Nanobody substitutions against bacterial dihydrofolate reductase

An aspartate on a surface loop marks this site on bacterial dihydrofolate reductase, beside helices bearing a glutamate, leucines and aromatic residues. Nothing here has been tested at the bench: structures and outcomes alike are computed.

Target: MRDLVYHVAVSLDGFIAGRNGDASMFPDGDHAEAYLAQLKDYDTVIMGRRTYEYGYSFGLEPGQRAYPHMRHVVMSTSLRLPGDAVEVWNGDAADRVEALKRDTGTPIYLCGGGTLAGALHQNGLIDRMVLKICPLTLGEGVPLLAGAMDATRWRLSGQVTYASGVIEAHYLAA

Starting nanobody: QVQLQESGGGLVQPGGSLRLSCAASGTGFSILEMGWYRQAPGKERELVASIRLWKGTKYAESVEGRFTISRDNVKNTLYLQMNSLKPEDTAMYYCRDSFEDSWGQGTQVTVSS

A model of the two together, with the target as the first chain:
């Protein structure tokens, strides 16, 4: 089965975005170049509606892939997009992702956001976290994993420190 | 595979303006990271400006305040508006899709009195 990899920047206090989904305060640096190269390891991205629509502020057009080499899936019951380049999946996210994990391919990139990631985590579907732990505190915002959940252990499998002050930490489900 | 074609270069006097265009075709326009680079004779290719998903725009110090990068994702076109041009801006200007590591063939900008 393919790994589902939650690969995301996070503040020291556990948020992936600030109020209203604003992520502009996250640092730039050498870790951003590393991320661009790492995207080539994924052939499929999944994300929630709000994560997809945040791209509109950077010029993403409805129906356009943010990651053009990837199969691009948005989980939403209400989003409608033109064309066939971006797939919109309604229904139970856990069932859909479980089926996707049975296909042949690379690891699956879970881009965000906190609600989708929380739901997939509750169903035991996230195999790896790649956390870019950024040297800032937000105080509030979109949590890394939203919703009710039991305490869950993870095993550190690797880490990289960047000149920007970002620590990239790799965690495996225990 | 993306194919990139620059246009809009030319000869201009110091203090003048030019607008470069880069048309993208092929498998689709990358929103992840597009940029303009330049190479003067005998020098290494250097970043001029980039426009990036989630991070916005970035400029070399030498052009900040004078140049503006923008894009039109409907037309799959990247732009560089160059104002207050100086002789030091003379170079071949290249468009790049950093994710695909794809380059255009370049367009010459020459600033001379």
């Amino acid at each position: 089965m393919r790994d589902l990899v939650y690969h995301v920047a996070v503040s020291l206090d556990g948020f992936i975005a600030g109020r209203n989904g604003d992520a502009s305060m996250f640092p730039d640096g050498d870790h951003a170049e590393a991320y661009l190269a790492q995207l080539k390891d994924y052939d499929t991205v999944i994300m929630g509606r709000r994560t997809y629509e945040y791209g509109y502020s950077f010029g993403l057009e409805p129906g356009q892939r943010a990651y053009p080499h990837m199969r691009h899936v948005v989980m939403s019951t209400s989003l409608r997009l033109p064309g066939d380049a971006v797939e919109v999946w309604n229904g139970d996210a856990a069932d859909r992702v479980e089926a996707l994990k049975r296909d042949t391919g690379t690891p699956i990139y879970l881009c965000g956001g906190g609600t989708l990631a929380g739901a997939l985590h509750q169903n035991g579907l996230i195999d790896r976290m790649v956390l870019k732990i950024c040297p800032l505190t937000l105080g509030e915002g979109v949590p890394l994993l939203a919703g009710a959940m039991d305490a869950t252990r993870w095993r550190l499998s690797g880490q990289v420190t960047y000149a920007s002050g970002v620590i990239e930490a790799h965690y495996l489900a225990a | 595979q993306v194919q990139l074609q620059e246009s809009g270069g030319g000869l201009v006097q110091p203090g003048g303006s030019l607008r470069l265009s880069c048309a993208a075709s092929g498998t689709g326009f990358s929103i992840l990271e597009m940029g303009w680079y330049r190479q003067a004779p005998g020098k290494e290719r250097e970043l001029v400006a980039s426009i990036r998903l989630w991070k916005g725009t970035k400029y070399a110090e030498s052009v900040e305040g004078r140049f503006t990068i923008s894009r039109d994702n409907v037309k799959n076109t990247l732009y560089l508006q160059m104002n207050s041009l100086k002789p030091e801006d003379t170079a071949m200007y290249y468009c790049r899709d950093s994710f695909e590591d794809s380059w255009g063939q370049g367009t010459q900008v020459t600033v001379s009195s």

Numbering runs sequentially along each chain, without an antibody scheme. The baseline is the best design so far, initially the starting nanobody, and every substitution is in the binder.

Round 1, Glu33Arg/Lys55Phe/Phe99Tyr, is far superior by the score. In CDR1, the old glutamate only rests against target Leu36, whereas arginine adds salt bridges to target Asp28 and Glu33. In CDR2, Phe55 trades hydrogen bonds to the target backbone for packing against target Ala23 and Phe26. In CDR3, Tyr99 adds hydrogen bonds to target His69. The pose shifts, and binder Tyr37 and Ser50 now bond to target Glu33 and Asp28, respectively. No single substitution can take the credit, and all three enter the baseline.

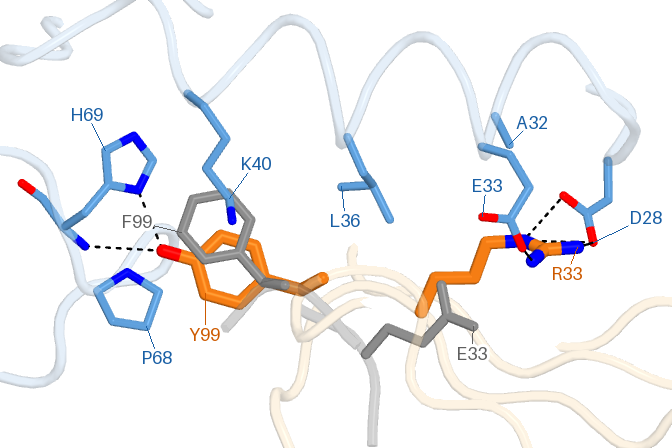
Phe99Tyr and Glu33Arg near target Asp28, Glu33 and His69, with old side chains gray, new ones orange and target residues blue. The close-ups each come from a single predicted structure, whose polar contacts are dashed; a bond that most other predictions lack is treated as absent in the text.

In round 2, Arg52Lys in CDR2 is predicted to be very damaging. Lysine keeps the salt bridge to target Asp28 but loses the hydrogen bond to the backbone of target Pro27. Charge alone seems insufficient where arginine's broad guanidinium group can engage the loop as well.

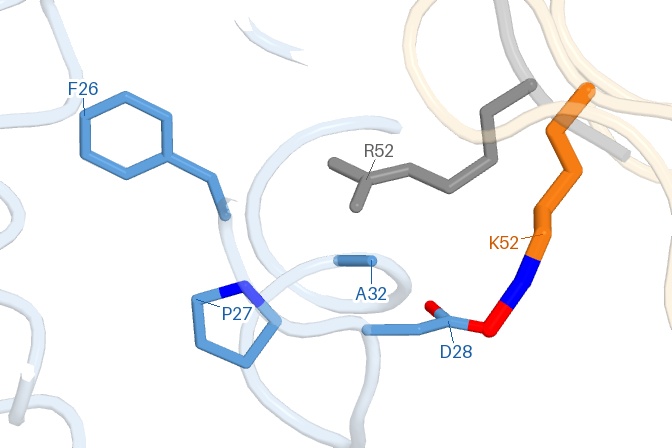
Arg52Lys beside target Phe26, Pro27 and Asp28.

Round 3 combines Arg33Glu/Ser98Val/Tyr99Leu and is far inferior by the score. Position 33 loses its salt bridges, Val98 cannot replace serine's hydrogen bond to target Glu33, and Leu99 lies against target Lys40 and His69 without tyrosine's hydrogen bonds. The pose shifts, and the blame cannot be divided among the three.

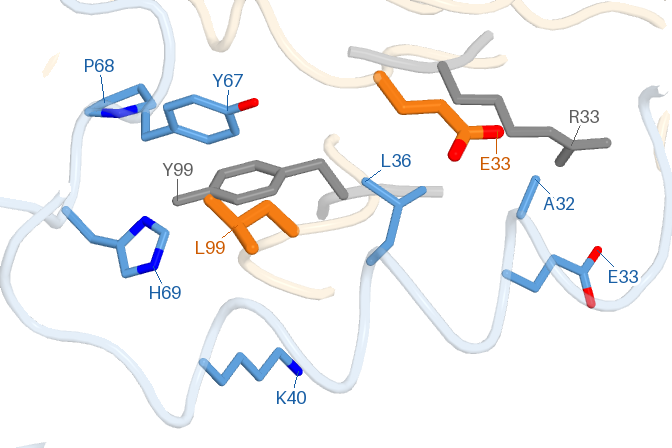
Tyr99Leu and Arg33Glu with target Glu33, Leu36, Lys40 and His69.

Leu53Met, the CDR2 substitution of round 4, is predicted to be highly damaging. Leucine sits against target Gly55 and Ala66, while methionine meets target Phe58 instead, and binder Tyr37 and Ser50 lose their bonds to the acidic pair. The branched side chain may seat the loop better than a flexible one.

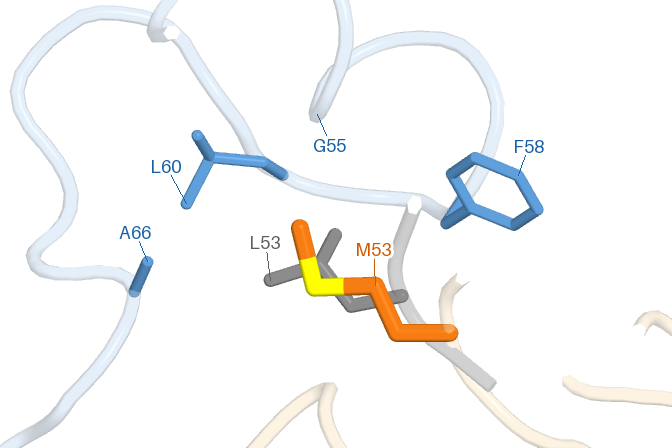
Leu53Met among target Gly55, Phe58 and Ala66.

Round 5 tests Arg33Leu, which is inferior by the score. Leucine preserves contact with target Leu36 but has no charge to offer target Asp28 and Glu33. This suggests that arginine's salt bridges matter beyond its packing.

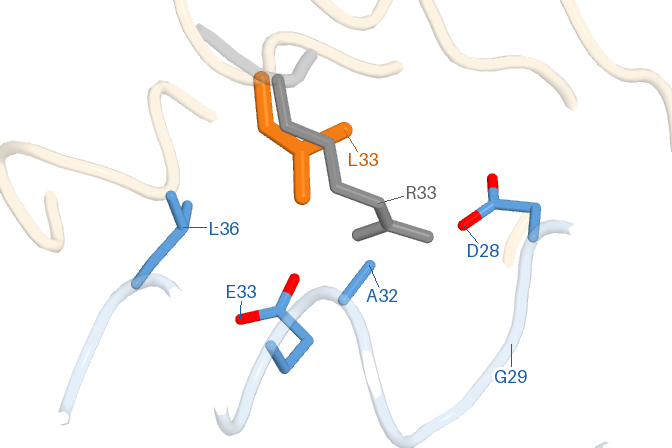
Arg33Leu near target Asp28, Glu33 and Leu36.

For round 6, Ser50Glu in CDR2 is predicted to be severely damaging. Serine hydrogen-bonds to target Asp28, whereas glutamate finds no stable partner. The pose moves and binder Arg33 loses its bridge to that aspartate, plausibly because the two carboxylates repel.

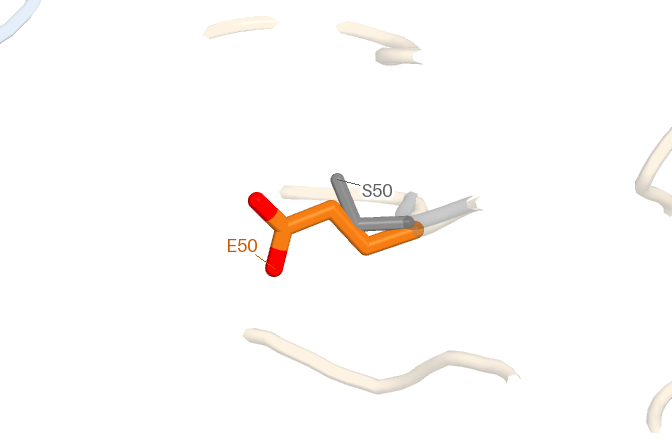
Ser50Glu, with the old binder laid onto the new pose and no target residue near enough to draw.

Arg33Thr follows in round 7 and is much inferior by the score. Threonine forms neither salt bridge and only grazes target Leu36. The pose shifts, and hydrogen bonds from binder Tyr37, Ser50 and Arg52 disappear. Losing packing as well as charge may be why it fares worse than leucine.

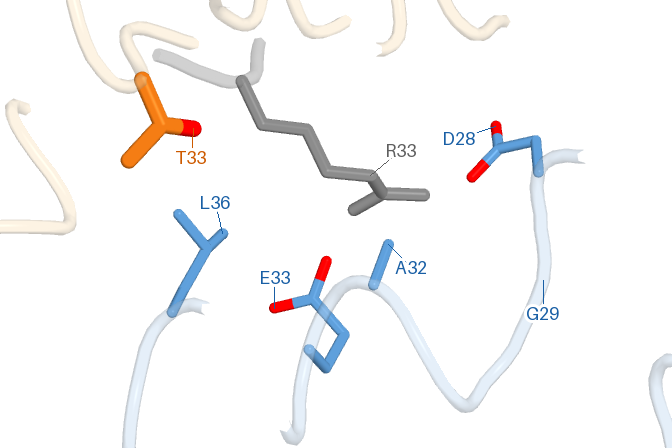
Arg33Thr beside target Asp28, Glu33 and Leu36.

In round 8, Ser50Lys is predicted to be damaging. A salt bridge to target Asp28 replaces serine's hydrogen bond, but CDR1 contacts rearrange: binder Ile31 leaves target Leu60, and binder Leu32 leaves target Leu36 and Tyr67. Since both long, charged replacements fail, this position probably suits a small polar residue.

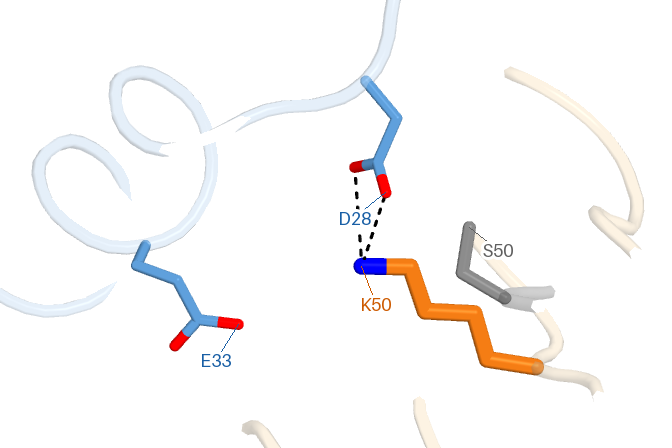
Ser50Lys with target Asp28 and Glu33.

Round 9, Ile31Leu in CDR1, is predicted to be tolerated, with essentially no change. Leucine keeps isoleucine's contact with target Leu60 and adds target Gly59, a modest difference in keeping with their equal size. The baseline retains isoleucine.

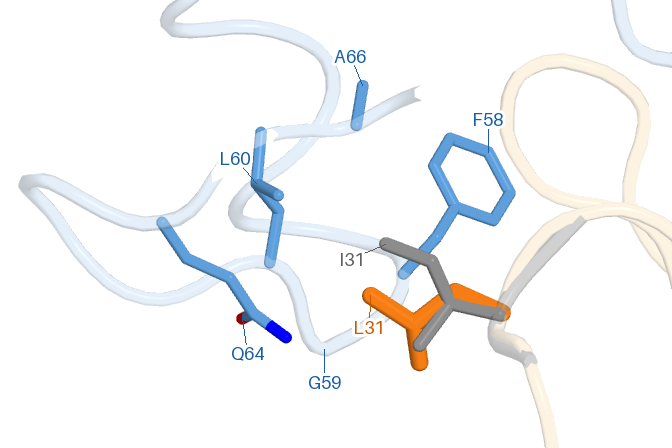
Ile31Leu near target Gly59 and Leu60.

Ile31Trp, in round 10, is inferior by the score. Tryptophan loses the contact with target Leu60 and settles on nothing else. Its large ring may be a poor fit where either aliphatic isomer serves.

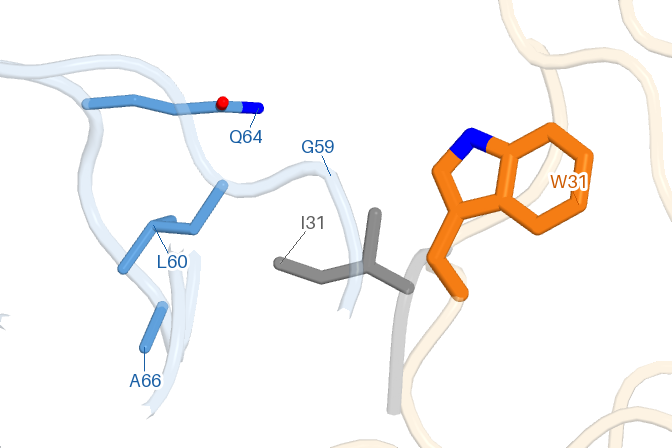
Ile31Trp with target Gly59, Leu60, Gln64 and Ala66.

Round 11 makes Lys58Ala in CDR2, which is predicted to be advantageous. Lysine hydrogen-bonds to the backbone of target Ser24 and Phe26 and leans on target Asp28; alanine merely brushes the aspartate. Binder Arg52 also loses its salt bridge there. These losses do not explain the gain, but Ala58 joins the baseline.

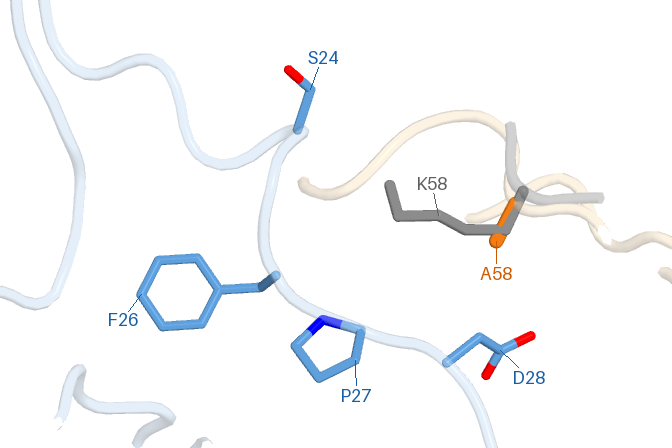
Lys58Ala beside target Ser24, Phe26 and Asp28.

Round 12, Ile31Val/Ser98Gly/Tyr99Asn, is far inferior by the score. Valine still reaches target Leu60, but glycine forfeits serine's bond to target Glu33. Asparagine only skims target Lys40 and Pro68, giving up tyrosine's packing and its bonds to target His69. The thinned CDR3 contacts are the likelier cause, though no substitution is isolated.

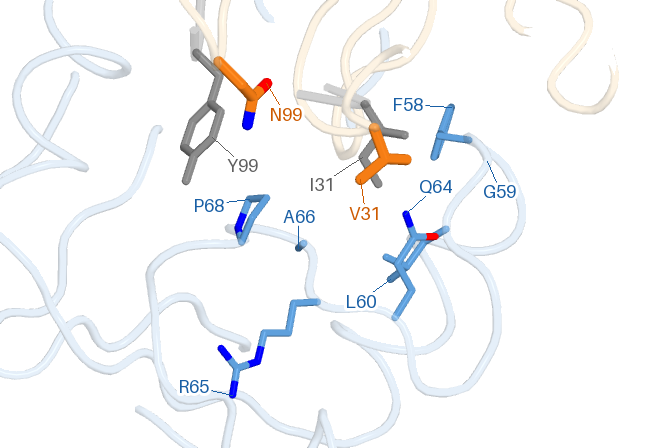
Tyr99Asn and Ile31Val with target Gly59, Leu60 and Pro68.

In round 13, Phe29Leu in CDR1 is superior by the score and is carried forward. Neither side chain has a lasting contact with the target in this pose, so the interface offers no explanation.

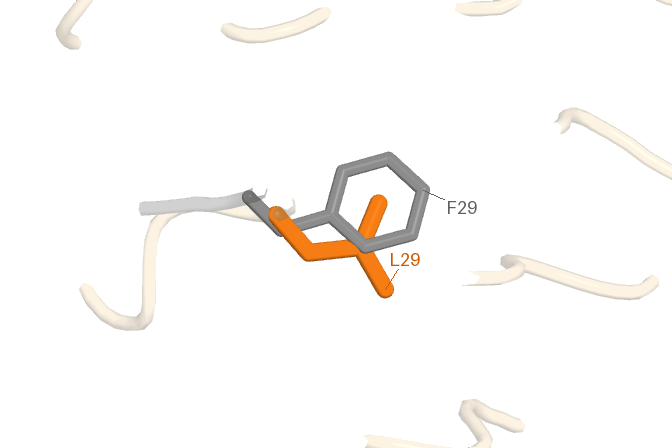
Phe29Leu, with no target residue close enough to be drawn.

Round 14 brings Arg33His/Arg52His/Phe55Trp, together predicted to be very damaging. His33 hydrogen-bonds to target Asp28 but lacks arginine's salt bridges. His52 loses the bonds to the backbone of target Phe26 and Pro27, while Trp55 keeps target Phe26 and exchanges target Ala23 for Tyr35. Short, mostly neutral histidines are probably poor substitutes for arginine, though tryptophan's share is unknown.

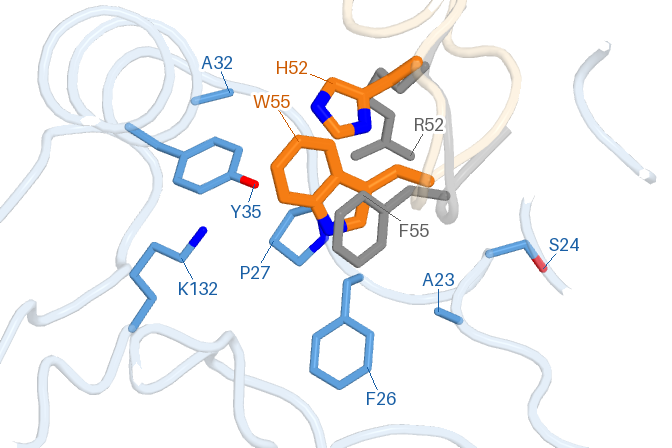
Phe55Trp and Arg52His near target Ala23, Phe26, Pro27 and Tyr35.

Leu32Phe in CDR1, round 15, is markedly inferior by the score. The ring keeps leucine's contacts with target Leu36 and Tyr67 and adds target Tyr35 and Leu39. However, binder Arg33 loses packing and binder Ser98 loses its bond to target Glu33, so the added bulk may displace its neighbours.

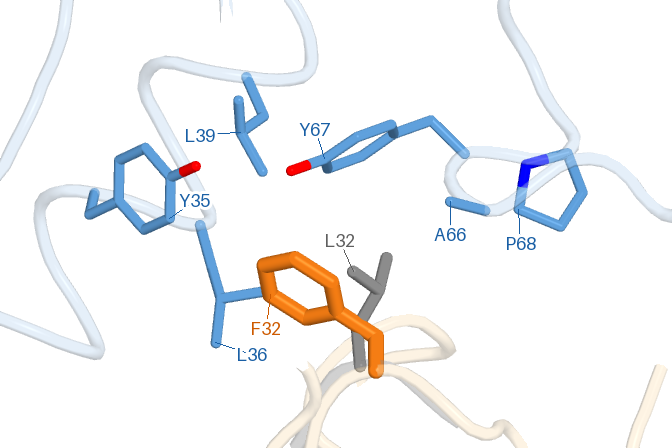
Leu32Phe among target Tyr35, Leu36, Leu39 and Tyr67.

Round 16, Arg96Thr in CDR3, is predicted to be highly damaging. Arginine forms a salt bridge with target Glu33, whereas threonine makes no consistent contact. The pose shifts and binder Arg33 loses its bridge to target Asp28, suggesting that Arg96 helps anchor the wider polar network.

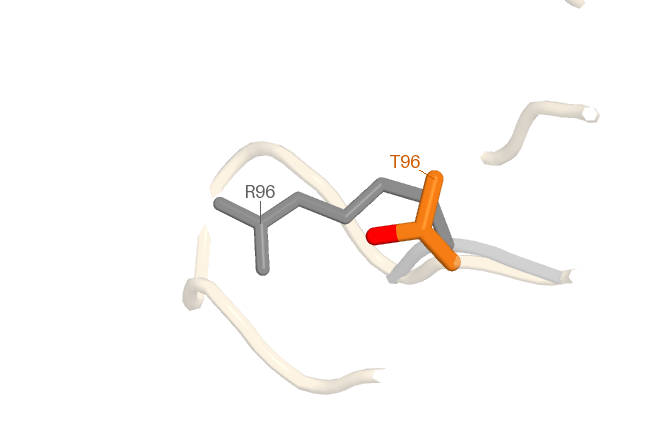
Arg96Thr, with the old binder laid onto the new pose and no target residue within drawing range.

The best design is the baseline from round 13, carrying Phe29Leu/Glu33Arg/Lys55Phe/Lys58Ala/Phe99Tyr. It is far superior to the start by the score, and its interface is predicted with confidence.

Final nanobody: QVQLQESGGGLVQPGGSLRLSCAASGTGLSILRMGWYRQAPGKERELVASIRLWFGTAYAESVEGRFTISRDNVKNTLYLQMNSLKPEDTAMYYCRDSYEDSWGQGTQVTVSS

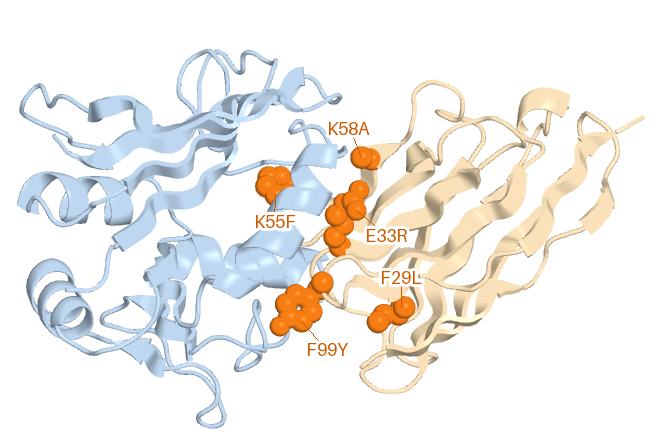
The final complex, with the target pale blue, the binder pale orange and side chains that differ from the start as orange spheres.

The predictions favor a binder that meets target Asp28 and Glu33 with arginines at positions 33 and 96, supported by hydroxyls from Tyr37, Ser50 and Ser98. Binder Arg52 holds the backbone of the neighbouring target loop. Around this polar centre, they favor medium-sized aliphatic side chains: isoleucine or leucine at 31 against target Leu60, Leu32 against target Leu36 and Tyr67, and Leu53 against target Gly55 and Ala66. Aromatics complete the modelled interface, with binder Trp54 near target Tyr54, Phe55 on target Phe26 and Tyr99 bonded to target His69, although none of these is tested alone. Alanine at 58 and leucine at 29 are preferred for reasons the contacts leave open.

The predictions argue against replacing any of those three arginines, putting a long charged residue at 50, using methionine at 53, or adding bulky rings at 31 or 32. An extra contact or salt bridge is not expected to help if it disturbs those around it.